A minibinder for a bacterial endonuclease/exonuclease/phosphatase domain

A proline sits in the loop at the very start of the target, a bacterial endonuclease/exonuclease/phosphatase domain-containing protein. Beside its nonpolar ring, the site continues across a group of strands and nearby loops, where acidic and basic side chains lie close together. The binder is a helical miniprotein of 69 residues. All structures here, and the direction of every change in binding, are computed predictions that no measurement has confirmed.

Target sequence: MNLPAYNLRVATYNIHKGVQGIGLARRLEIHNLGHAIEQLDADIVCLQEVRKMNRQAEARFERWPELPQADFLAPEGYTAVYETNAITRHGEHGNALLTRWPVIRTGHQDISDHRFEQRGLLHVVIEVEGRPVHAIVVHLGLIKGSRVRQVARLREFIEREVPAGEAVVVAGDFNDWGARMRYAMNAMGLRDTSDLRGPRTLTYPSRLPVAQLDFVYGRQLEPVACSVPRGPIWARMSDHLPLVADFALA

Starting binder: SKFDEIMARLRAVRSGAELRKVLRDTYKHWEEFSDAQREEFKAALREARDRLGEDYEPVRGFAESFLRA

This is the structural model for those sequences.
């Protein structure tokens, strides 16, 4: 008897440090984000703009969690992996990954292109159905030239750190207006899951999506679906919507 | 029973998203089902395929793996 394929679900979500709004109207959304992340029912959740700590936010928001955001957001039974990209006067923030599968190994690579943006690759090797899956969380820079160089560094990282024949998912906020990095990603064997037949997967801005800035690319994983949750709750919690990708893992 | 619950949900699906959720839950229990139960599931899955039309396409690869199992 052959078993059916396992549906590996990977989500990416720029959570805007768990805070929304402007000035005195700023709202702490981290508690709502916790519920929303659980609703995704994802095996792997890749997060960007995640605070480890921030003394100003802690002082401002009475309900600021005692735990770092990655640990707070992890559903019951999940493991959280966090790596700092930037250290500021009042705190630290970076990328995170949440998973309900065992973590084998973690790694981090600084890919900052200039001194005003600190960016990193978070690498987590996860054992899914008895085989390794390399998850790489990205948050690319705001300048096109920086993104081109960061994708080149991503290529070098994958060539160095990922054994041939092992599955890779690269997920995050690419800041990639018009999916211009797709050709470079395809050259690495990484396919854009949103390049499937179906509705457009616009992620930004969350209140009125006009662009896709968030992507999930897969290699050695069969993409079967890509979607964006929509609605008032999702529009409220961050300035990005999450992108949800489904793969068949044979 | 878990099988009866899954079959009721499968027969009620009206979207690819609903079908995906049923299939993910079914995967967890597939080895527990009898050969007869698996064939009944496959028949209902084919009916869902016909019912969903284009809404089936995003889940086709995943769903077809059950038909071949």
């Amino acid at each position: 008897m052959n078993l059916p394929a396992y549906n590996l679900r990977v989500a990416t979500y720029n959570i805007h440090k768990g805070v929304q709004g402007i000035g005195l109207a700023r709202r702490l959304e981290i508690h709502n984000l916790g519920h929303a992340i659980e609703q995704l029912d994802a095996d792997i959740v890749c997060l960007q703009e995640v605070r480890k700590m921030n003394r100003q936010a802690e002082a401002r928001f009475e309900r600021w969690p005692e735990l770092p955001q990655a640990d707070f957001l992890a559903p019951e039974g999940y493991t959280a992996v966090y790596e700092t990209n930037a250290i500021t006067r009042h705190g630290e923030h970076g990328n995170a990954l949440l998973t309900r599968w065992p973590v084998i190994r973690t790694g981090h690579q600084d890919i900052s292109d200039h001194r005003f943006e600190q960016r990193g690759l978070l690498h987590v090797v996860i054992e899914v159905e008895g085989r390794p899956v390399h998850a790489i969380v990205v948050h690319l820079g705001l300048i096109k030239g920086s993104r081109v160089r960061q994708v080149a560094r991503l290529r070098e990282f994958i060539e160095r750190e990922v054994p041939a024949g092992e599955a890779v998912v690269v997920a995050g906020d690419f800041n990639d207006w018009g999916a211009r990095m797709r050709y470079a990603m395809n050259a690495m064997g990484l396919r854009d899951t949103s390049d499937l037949r179906g509705p457009r997967t616009l992620t930004y801005p969350s209140r009125l999506p006009v662009a896709q800035l968030d992507f999930v690319y897969g290699r050695q994983l069969e993409p079967v679906a890509c979607s964006v949750p929509r609605g008032p709750i999702w529009a409220r919690m961050s300035d990005h919507l999450p992108l949800v990708a489904d793969f068949a893992l044979a | 029973s878990k099988f009866d619950e899954i079959m009721a949900r499968l027969r009620a699906v009206r979207s690819g998203a609903e079908l995906r959720k049923v299939l993910r839950d079914t995967y967890k229990h597939w080895e527990e089902f009898s050969d007869a139960q698996r064939e009944e599931f496959k028949a209902a899955l084919r009916e869902a395929r016909d019912r969903l039309g284009e809404d089936y396409e995003p889940v086709r690869g995943f769903a077809e793996s059950f038909l071949r199992a």

In the starting model, helix 2 of the binder runs from the target's R9 and D246 toward that proline, P4, while helix 4 lies against target residues P4 to N7. Each mutant is built on and compared with the baseline, the best design so far. Mutations are always in the binder.

Mutant 1. Y27->E replaces a helix 2 tyrosine that packs against the target's P4, A5, Y6 and E129 and forms a hydrogen bond with E129. The predicted effect is negative. The mutant has no reliable placement on the target, so its contacts cannot be read. Glutamate gives up the ring and would bring a negative charge toward E129, and either could account for the loss.

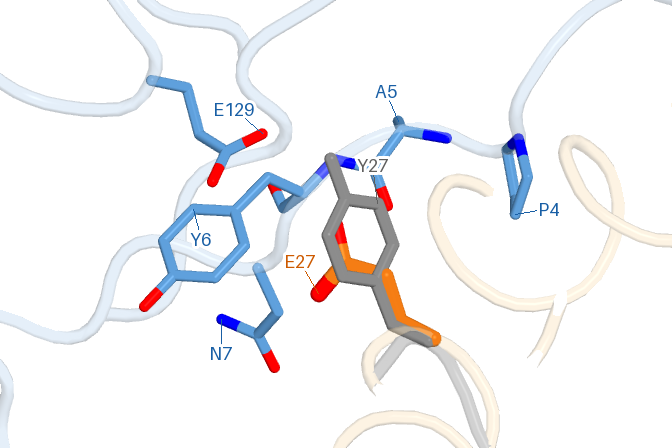
Y27->E laid onto the baseline pose near target P4, A5, Y6 and E129, with the old side chain gray, the new one orange and target residues blue. The close-ups each come from a single predicted structure, whose polar contacts are dashed; the text goes by what most predictions agree on, which may be fewer bonds.

Mutant 2. G61->E adds a side chain in helix 4, where the glycine only grazes the target's V224. The calculation points to a negative effect and yields no trustworthy complex. Room may be short here, or a carboxylate may be unwelcome beside the nonpolar V224 and acidic E222 of the target.

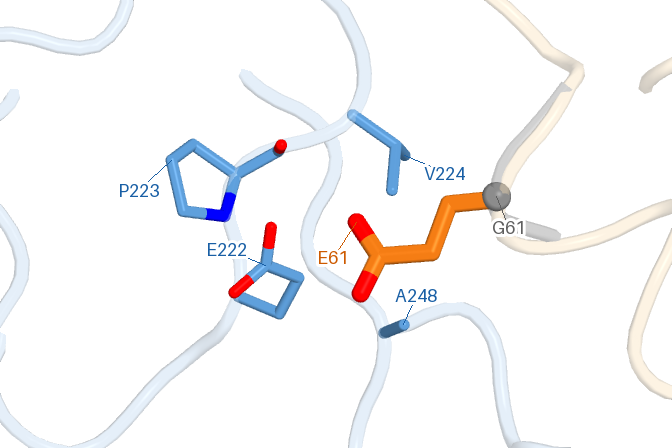
G61->E laid onto the baseline pose, with target E222, P223, V224 and A248.

Mutant 3. A69->S alters the binder's last residue, which rests on the target's P4. The predicted effect is neutral, and alanine stays. Serine keeps the P4 contact and adds a hydrogen bond to the backbone of target N2. Such a bond between two chain ends probably gains little, since water can satisfy the same groups.

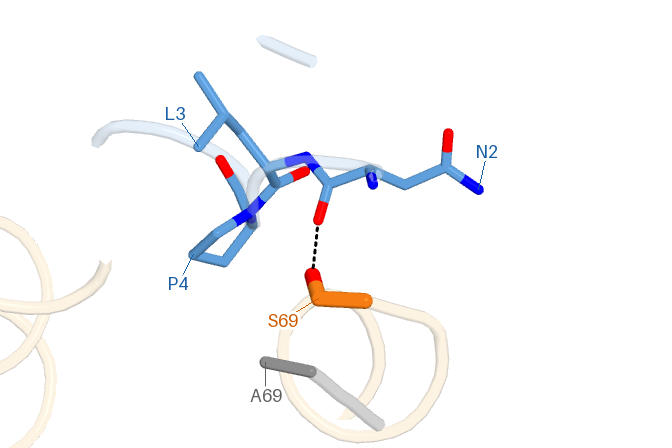
A69->S with target N2, L3 and P4.

Mutant 4. Y27->F removes only the hydroxyl from the tyrosine that covers the target's P4, A5 and Y6 and bonds to its E129. Here the effect on predicted binding is negative, and the model cannot settle on a bound arrangement. Because the ring survives, the loss suggests that packing alone is insufficient. Neither phenylalanine nor charged glutamate can donate the side-chain hydrogen bond that tyrosine offers E129.

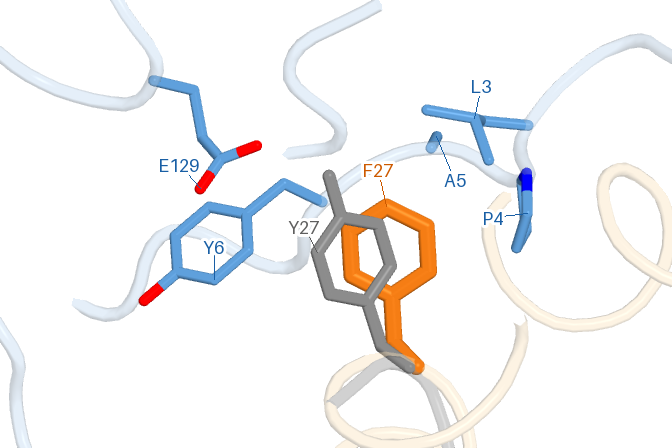
Y27->F laid onto the baseline pose, with target P4, A5, Y6 and E129.

Mutant 5. E54->P changes a loop residue that has no persistent contact with the target in this baseline. Predicted binding is essentially unchanged, so the mutation is not kept. The proline also stays clear of the target, although the binder's E31 picks up a contact with target M1. The loop apparently accommodates a more rigid backbone without profiting from it.

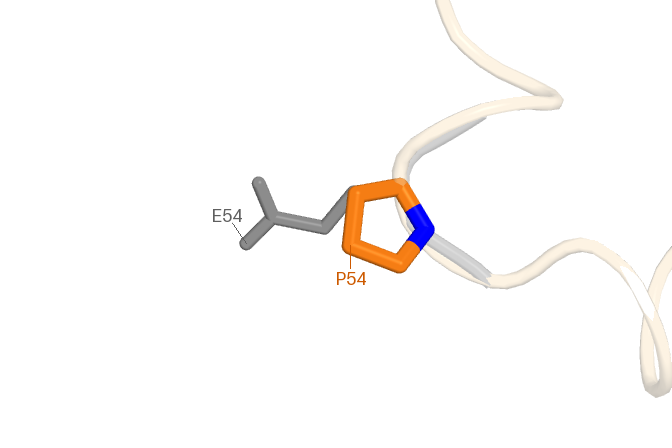
E54->P with the old binder laid onto the new pose and no target residue close enough to draw.

Mutant 6. R38->H and F62->M come together. R38, in helix 3, lies against the target's M1, and F62, in helix 4, against its Y6 and N7. The pair has a negative predicted effect, with no dependable complex to inspect. Flexible methionine may cover the strand less well than a flat ring, but the histidine could also be responsible.

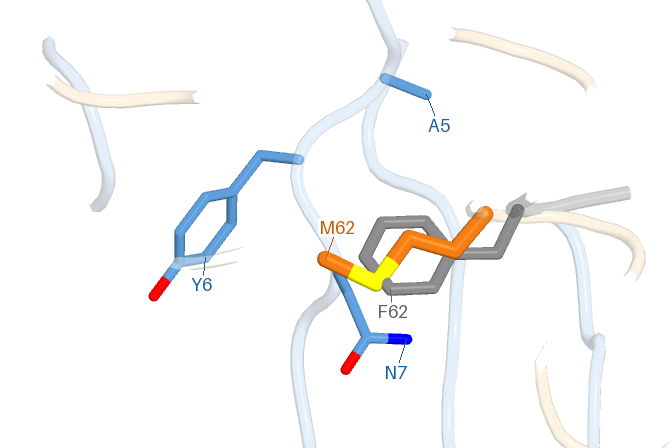
F62->M with target A5, Y6 and N7.

Mutant 7. R20->Q neutralizes a helix 2 arginine that packs against the target's D246 and forms a salt bridge with it, while also lying near the like charge of target R9. The predicted effect is strongly positive, and this mutant becomes the baseline. Glutamine forms a hydrogen bond to the target's N7 and packs against A225 and D246. Nearby, the binder's R24 loses its bond to the N7 backbone and comes to rest against R9. The likely lesson is that a salt bridge must be judged with its surroundings: a neutral amide escapes the repulsion from R9 and still makes polar contacts.

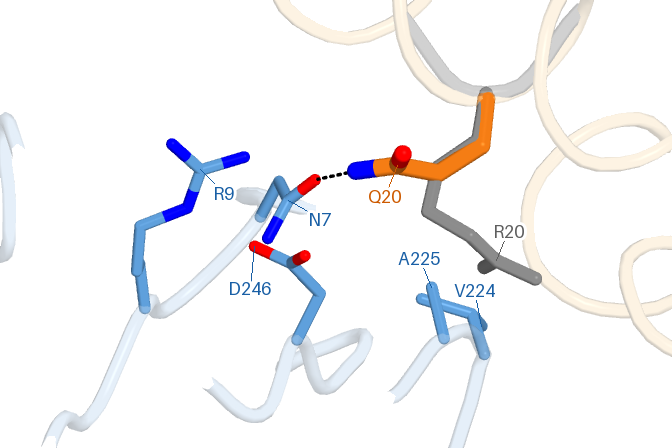
R20->Q with the old binder laid onto the new pose, among target N7, R9, A225 and D246.

Mutant 8. F62->V and F66->W shrink one helix 4 side chain and enlarge another. In the new baseline, F62 touches the target's A5, N7, V224 and A248, and F66 sits on its P4. A large negative effect is predicted, and the binder's position becomes uncertain. Valine may leave a gap and is a poor helix former, while tryptophan may crowd the proline. Their shares cannot be separated.

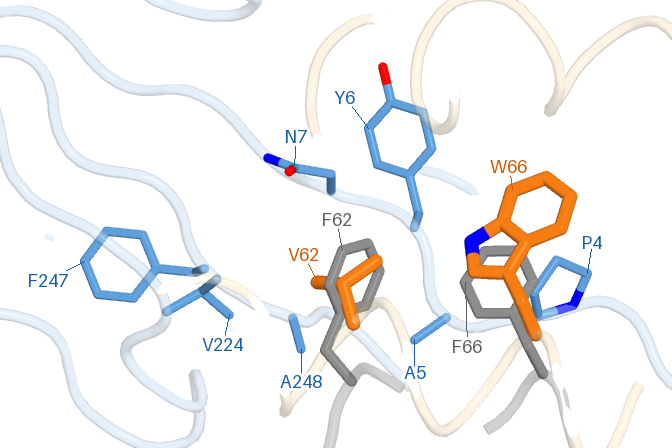
F62->V and F66->W with target P4, A5, N7, V224 and A248.

Mutant 9. V59->I lengthens a loop residue that just reaches the target's V224, and F62->Y adds a hydroxyl to the ring lying on target A5, N7, V224 and A248. Together they have a positive predicted effect, and both enter the baseline. I59 now packs properly against V224, while Y62 keeps the partners of the phenylalanine and shows no new hydrogen bond. Fuller coverage of V224 is a plausible cause, but neither mutation is tested alone.

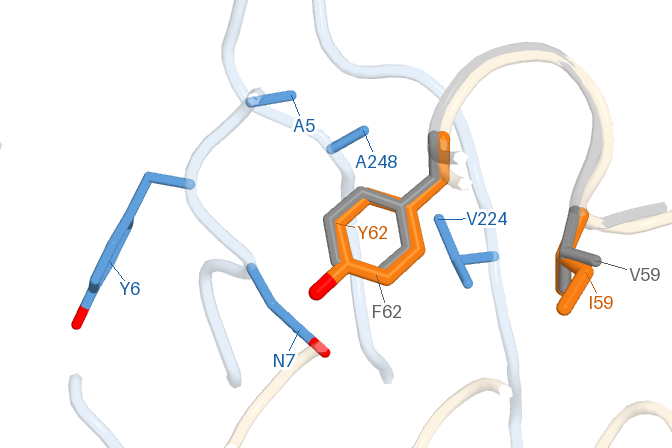
V59->I and F62->Y with target A5, N7, V224 and A248.

Mutant 10. R24->K is paired with E57->N. R24, in helix 2, packs against the target's N7 and R9, near the positive charges of R9 and R100, and holds D41 by a salt bridge and a hydrogen bond to its backbone. The loop residue E57 has no lasting target contact. The predicted effect is about nil, and neither mutation is kept. K24 still touches N7 and remains near both target arginines, but loses its hold on D41 and its packing on R9. The binder's Q20 slips off A225, and N57 finds no partner. The contacts do not explain why these losses cost so little.

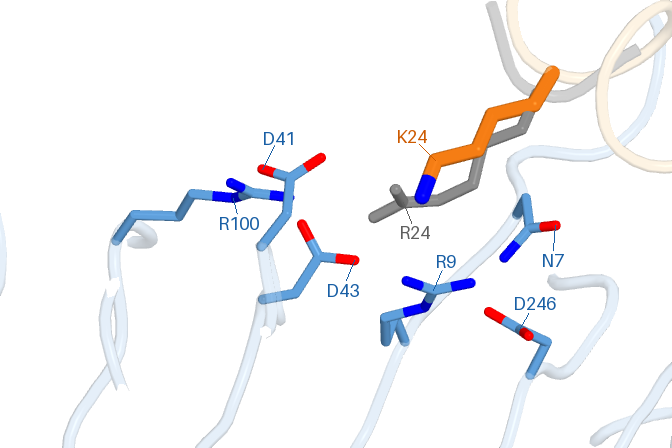
R24->K with target N7, R9, D41 and R100.

Mutant 11. R24->K now appears alone, replacing the arginine that grips the target's D41 through both side chain and backbone. The computed effect is strongly negative, and no credible binding mode emerges. Lysine keeps the charge but lacks the broad guanidinium group that can bond in several directions at once, which may be what D41 requires. That reading is tentative, since mutant 10 tolerates the same lysine. E57->N seems to compensate there, for no visible reason.

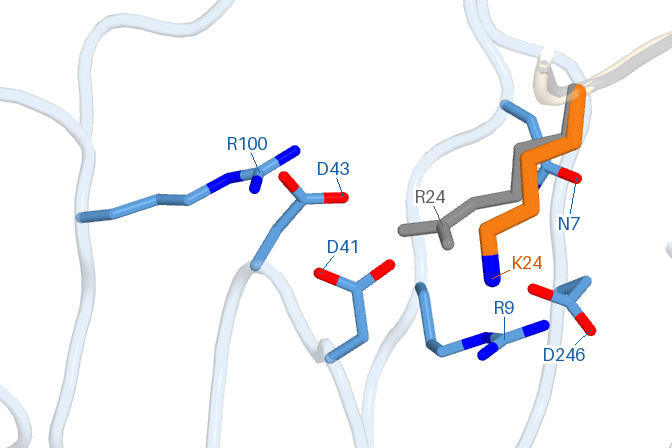
R24->K laid onto the baseline pose, with target N7, R9, D41 and D43.

Mutant 12. R24->K, again at the contact with target D41, is combined with A36->E, at a helix 3 position with no regular target partner. The prediction is a large negative effect, with the complex left unresolved. Lysine alone does comparable harm, so there is no need to blame the glutamate, which evidently offers no rescue.

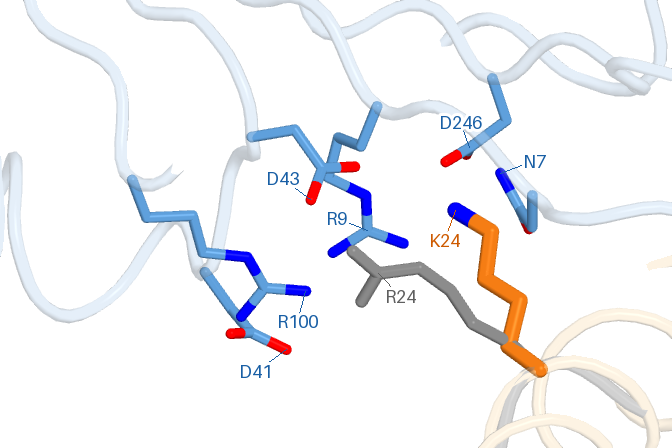
R24->K laid onto the baseline pose, near target D41, D43 and R100.

Mutant 13. A69->L enlarges the terminal residue that rests on the target's P4. Its predicted effect is sharply negative, and the binder can no longer be placed with confidence. Since serine is tolerated here in an earlier baseline, size is the likely problem. Leucine may not fit where the binder's W30, S65 and F66 already gather around the proline.

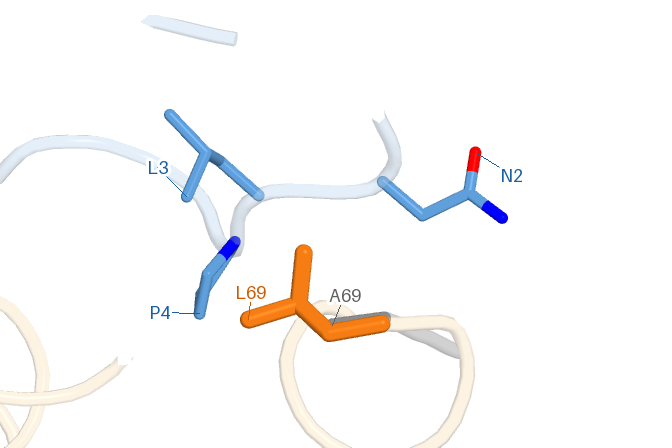
A69->L laid onto the baseline pose, with target N2, L3 and P4.

Mutant 14. S65->N and A69->G both alter residues touching the target's P4. S65, in helix 4, also packs against target A5 and forms a hydrogen bond to its backbone. The effect is predicted to be strongly negative, and no convincing pose remains. Asparagine may be too long to reproduce the serine's close bond, and glycine removes a methyl group from beside the proline. Either or both could matter.

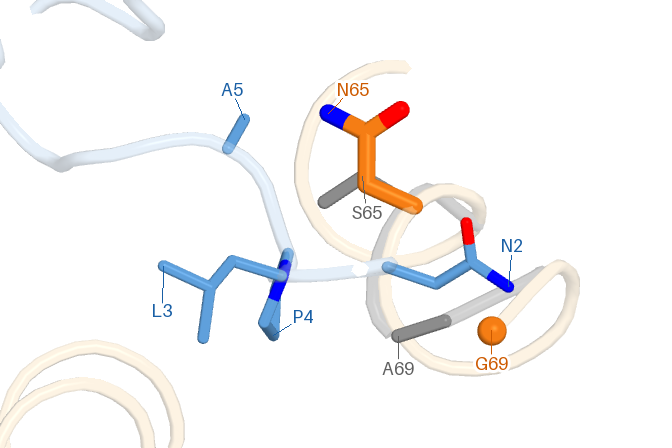
S65->N and A69->G laid onto the baseline pose, with target N2, L3, P4 and A5.

Mutant 15. P58->E replaces a loop proline that only brushes the target's R197, P223 and V224. No appreciable effect is predicted, and proline is retained. Glutamate packs against target L196 and R197 and forms a hydrogen bond to the R197 backbone. These contacts at the edge of the site may merely repay the cost of shedding water and loosening the loop.

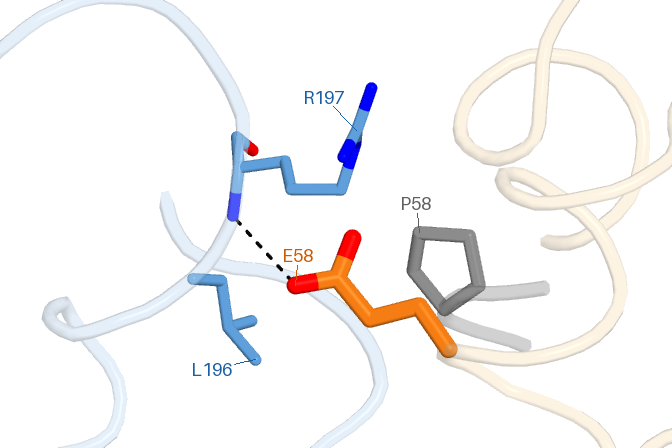
P58->E with target L196 and R197.

Mutant 16. Q20->L and E31->V make two helix 2 positions nonpolar. In the current baseline, Q20 forms hydrogen bonds with the target's N7 and D246 and packs against A225, while E31 lies on target L3. The predicted effect is negative. L20 makes only glancing contact with N7, V224, A225 and D246, and V31 touches M1 instead of L3. The binder's R24 gains hydrogen bonds to N7, apparently without making up the difference. Position 20 probably needs polarity as well as neutrality, though the valine may share the blame.

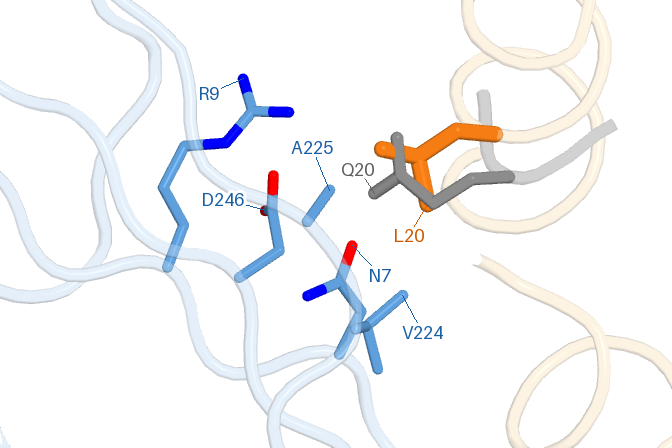
Q20->L with target N7, R9, A225 and D246.

Mutant 17. F66->M exchanges the helix 4 ring on the target's P4 for a flexible, sulfur-containing chain. A strongly negative effect is computed, and the model gives no secure placement. Proline rings stack well against aromatic faces, which methionine cannot supply. Tryptophan also fares poorly in mutant 8, though alongside another mutation, so the size of the ring may matter too.

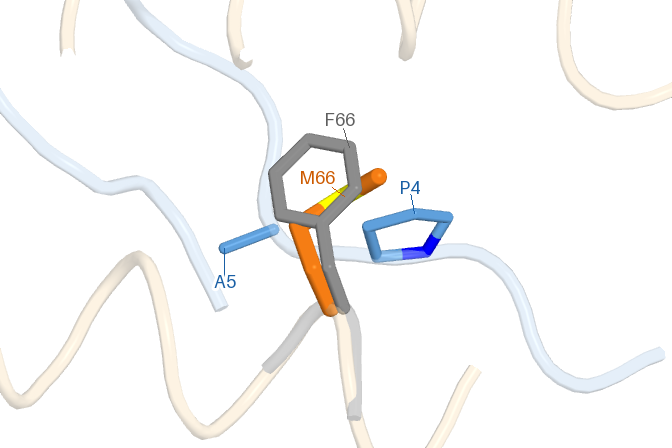
F66->M laid onto the baseline pose, with target P4 and A5.

The best design overall is mutant 9, which carries R20->Q, V59->I and F62->Y. Its predicted binding is far better than that of the starting design, and its interface is modelled with confidence.

Final binder: SKFDEIMARLRAVRSGAELQKVLRDTYKHWEEFSDAQREEFKAALREARDRLGEDYEPIRGYAESFLRA

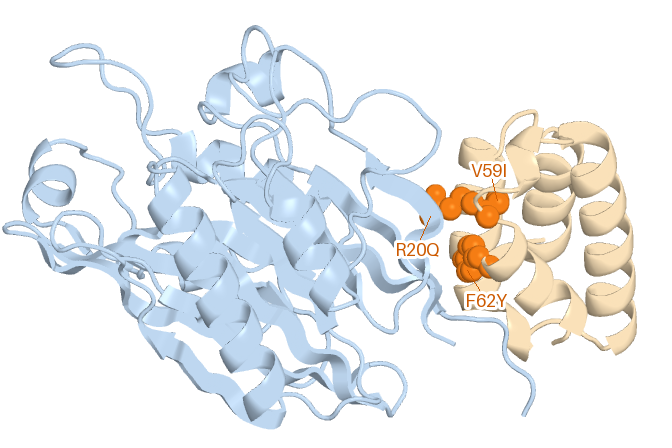
The final complex, with the target pale blue, the binder pale orange and the side chains that differ from the start as orange spheres.

For this target, the predictions favor a close-fitting shell around P4, made of the binder's Y27, W30, S65, F66 and A69. Position 27 needs tyrosine, apparently for the hydroxyl that reaches target E129, position 66 does best with phenylalanine, and position 69 should stay small. Serine at 65, bonded to the backbone of target A5, is worth keeping, although it is never changed alone. Along the strands, the preferred combination is isoleucine at 59 and tyrosine at 62, covering the target's V224 and A248.

On the charged side, the predictions favor neutral, polar glutamine at 20, between the target's N7 and D246, and arginine at 24 to hold D41. The final model also shows salt bridges from the binder's K28 to target D41 and from its E54 and D55 to target R197, whose value is not established. The features to avoid are a positive charge at 20 beside target R9, glutamate at 27 or 61, bulk at 69, loss of the ring at 66 and probably at 62, and in most settings lysine at 24. Extra hydrogen bonds at the rim of the site bring no predicted gain in the mutants that add them at 58 and 69.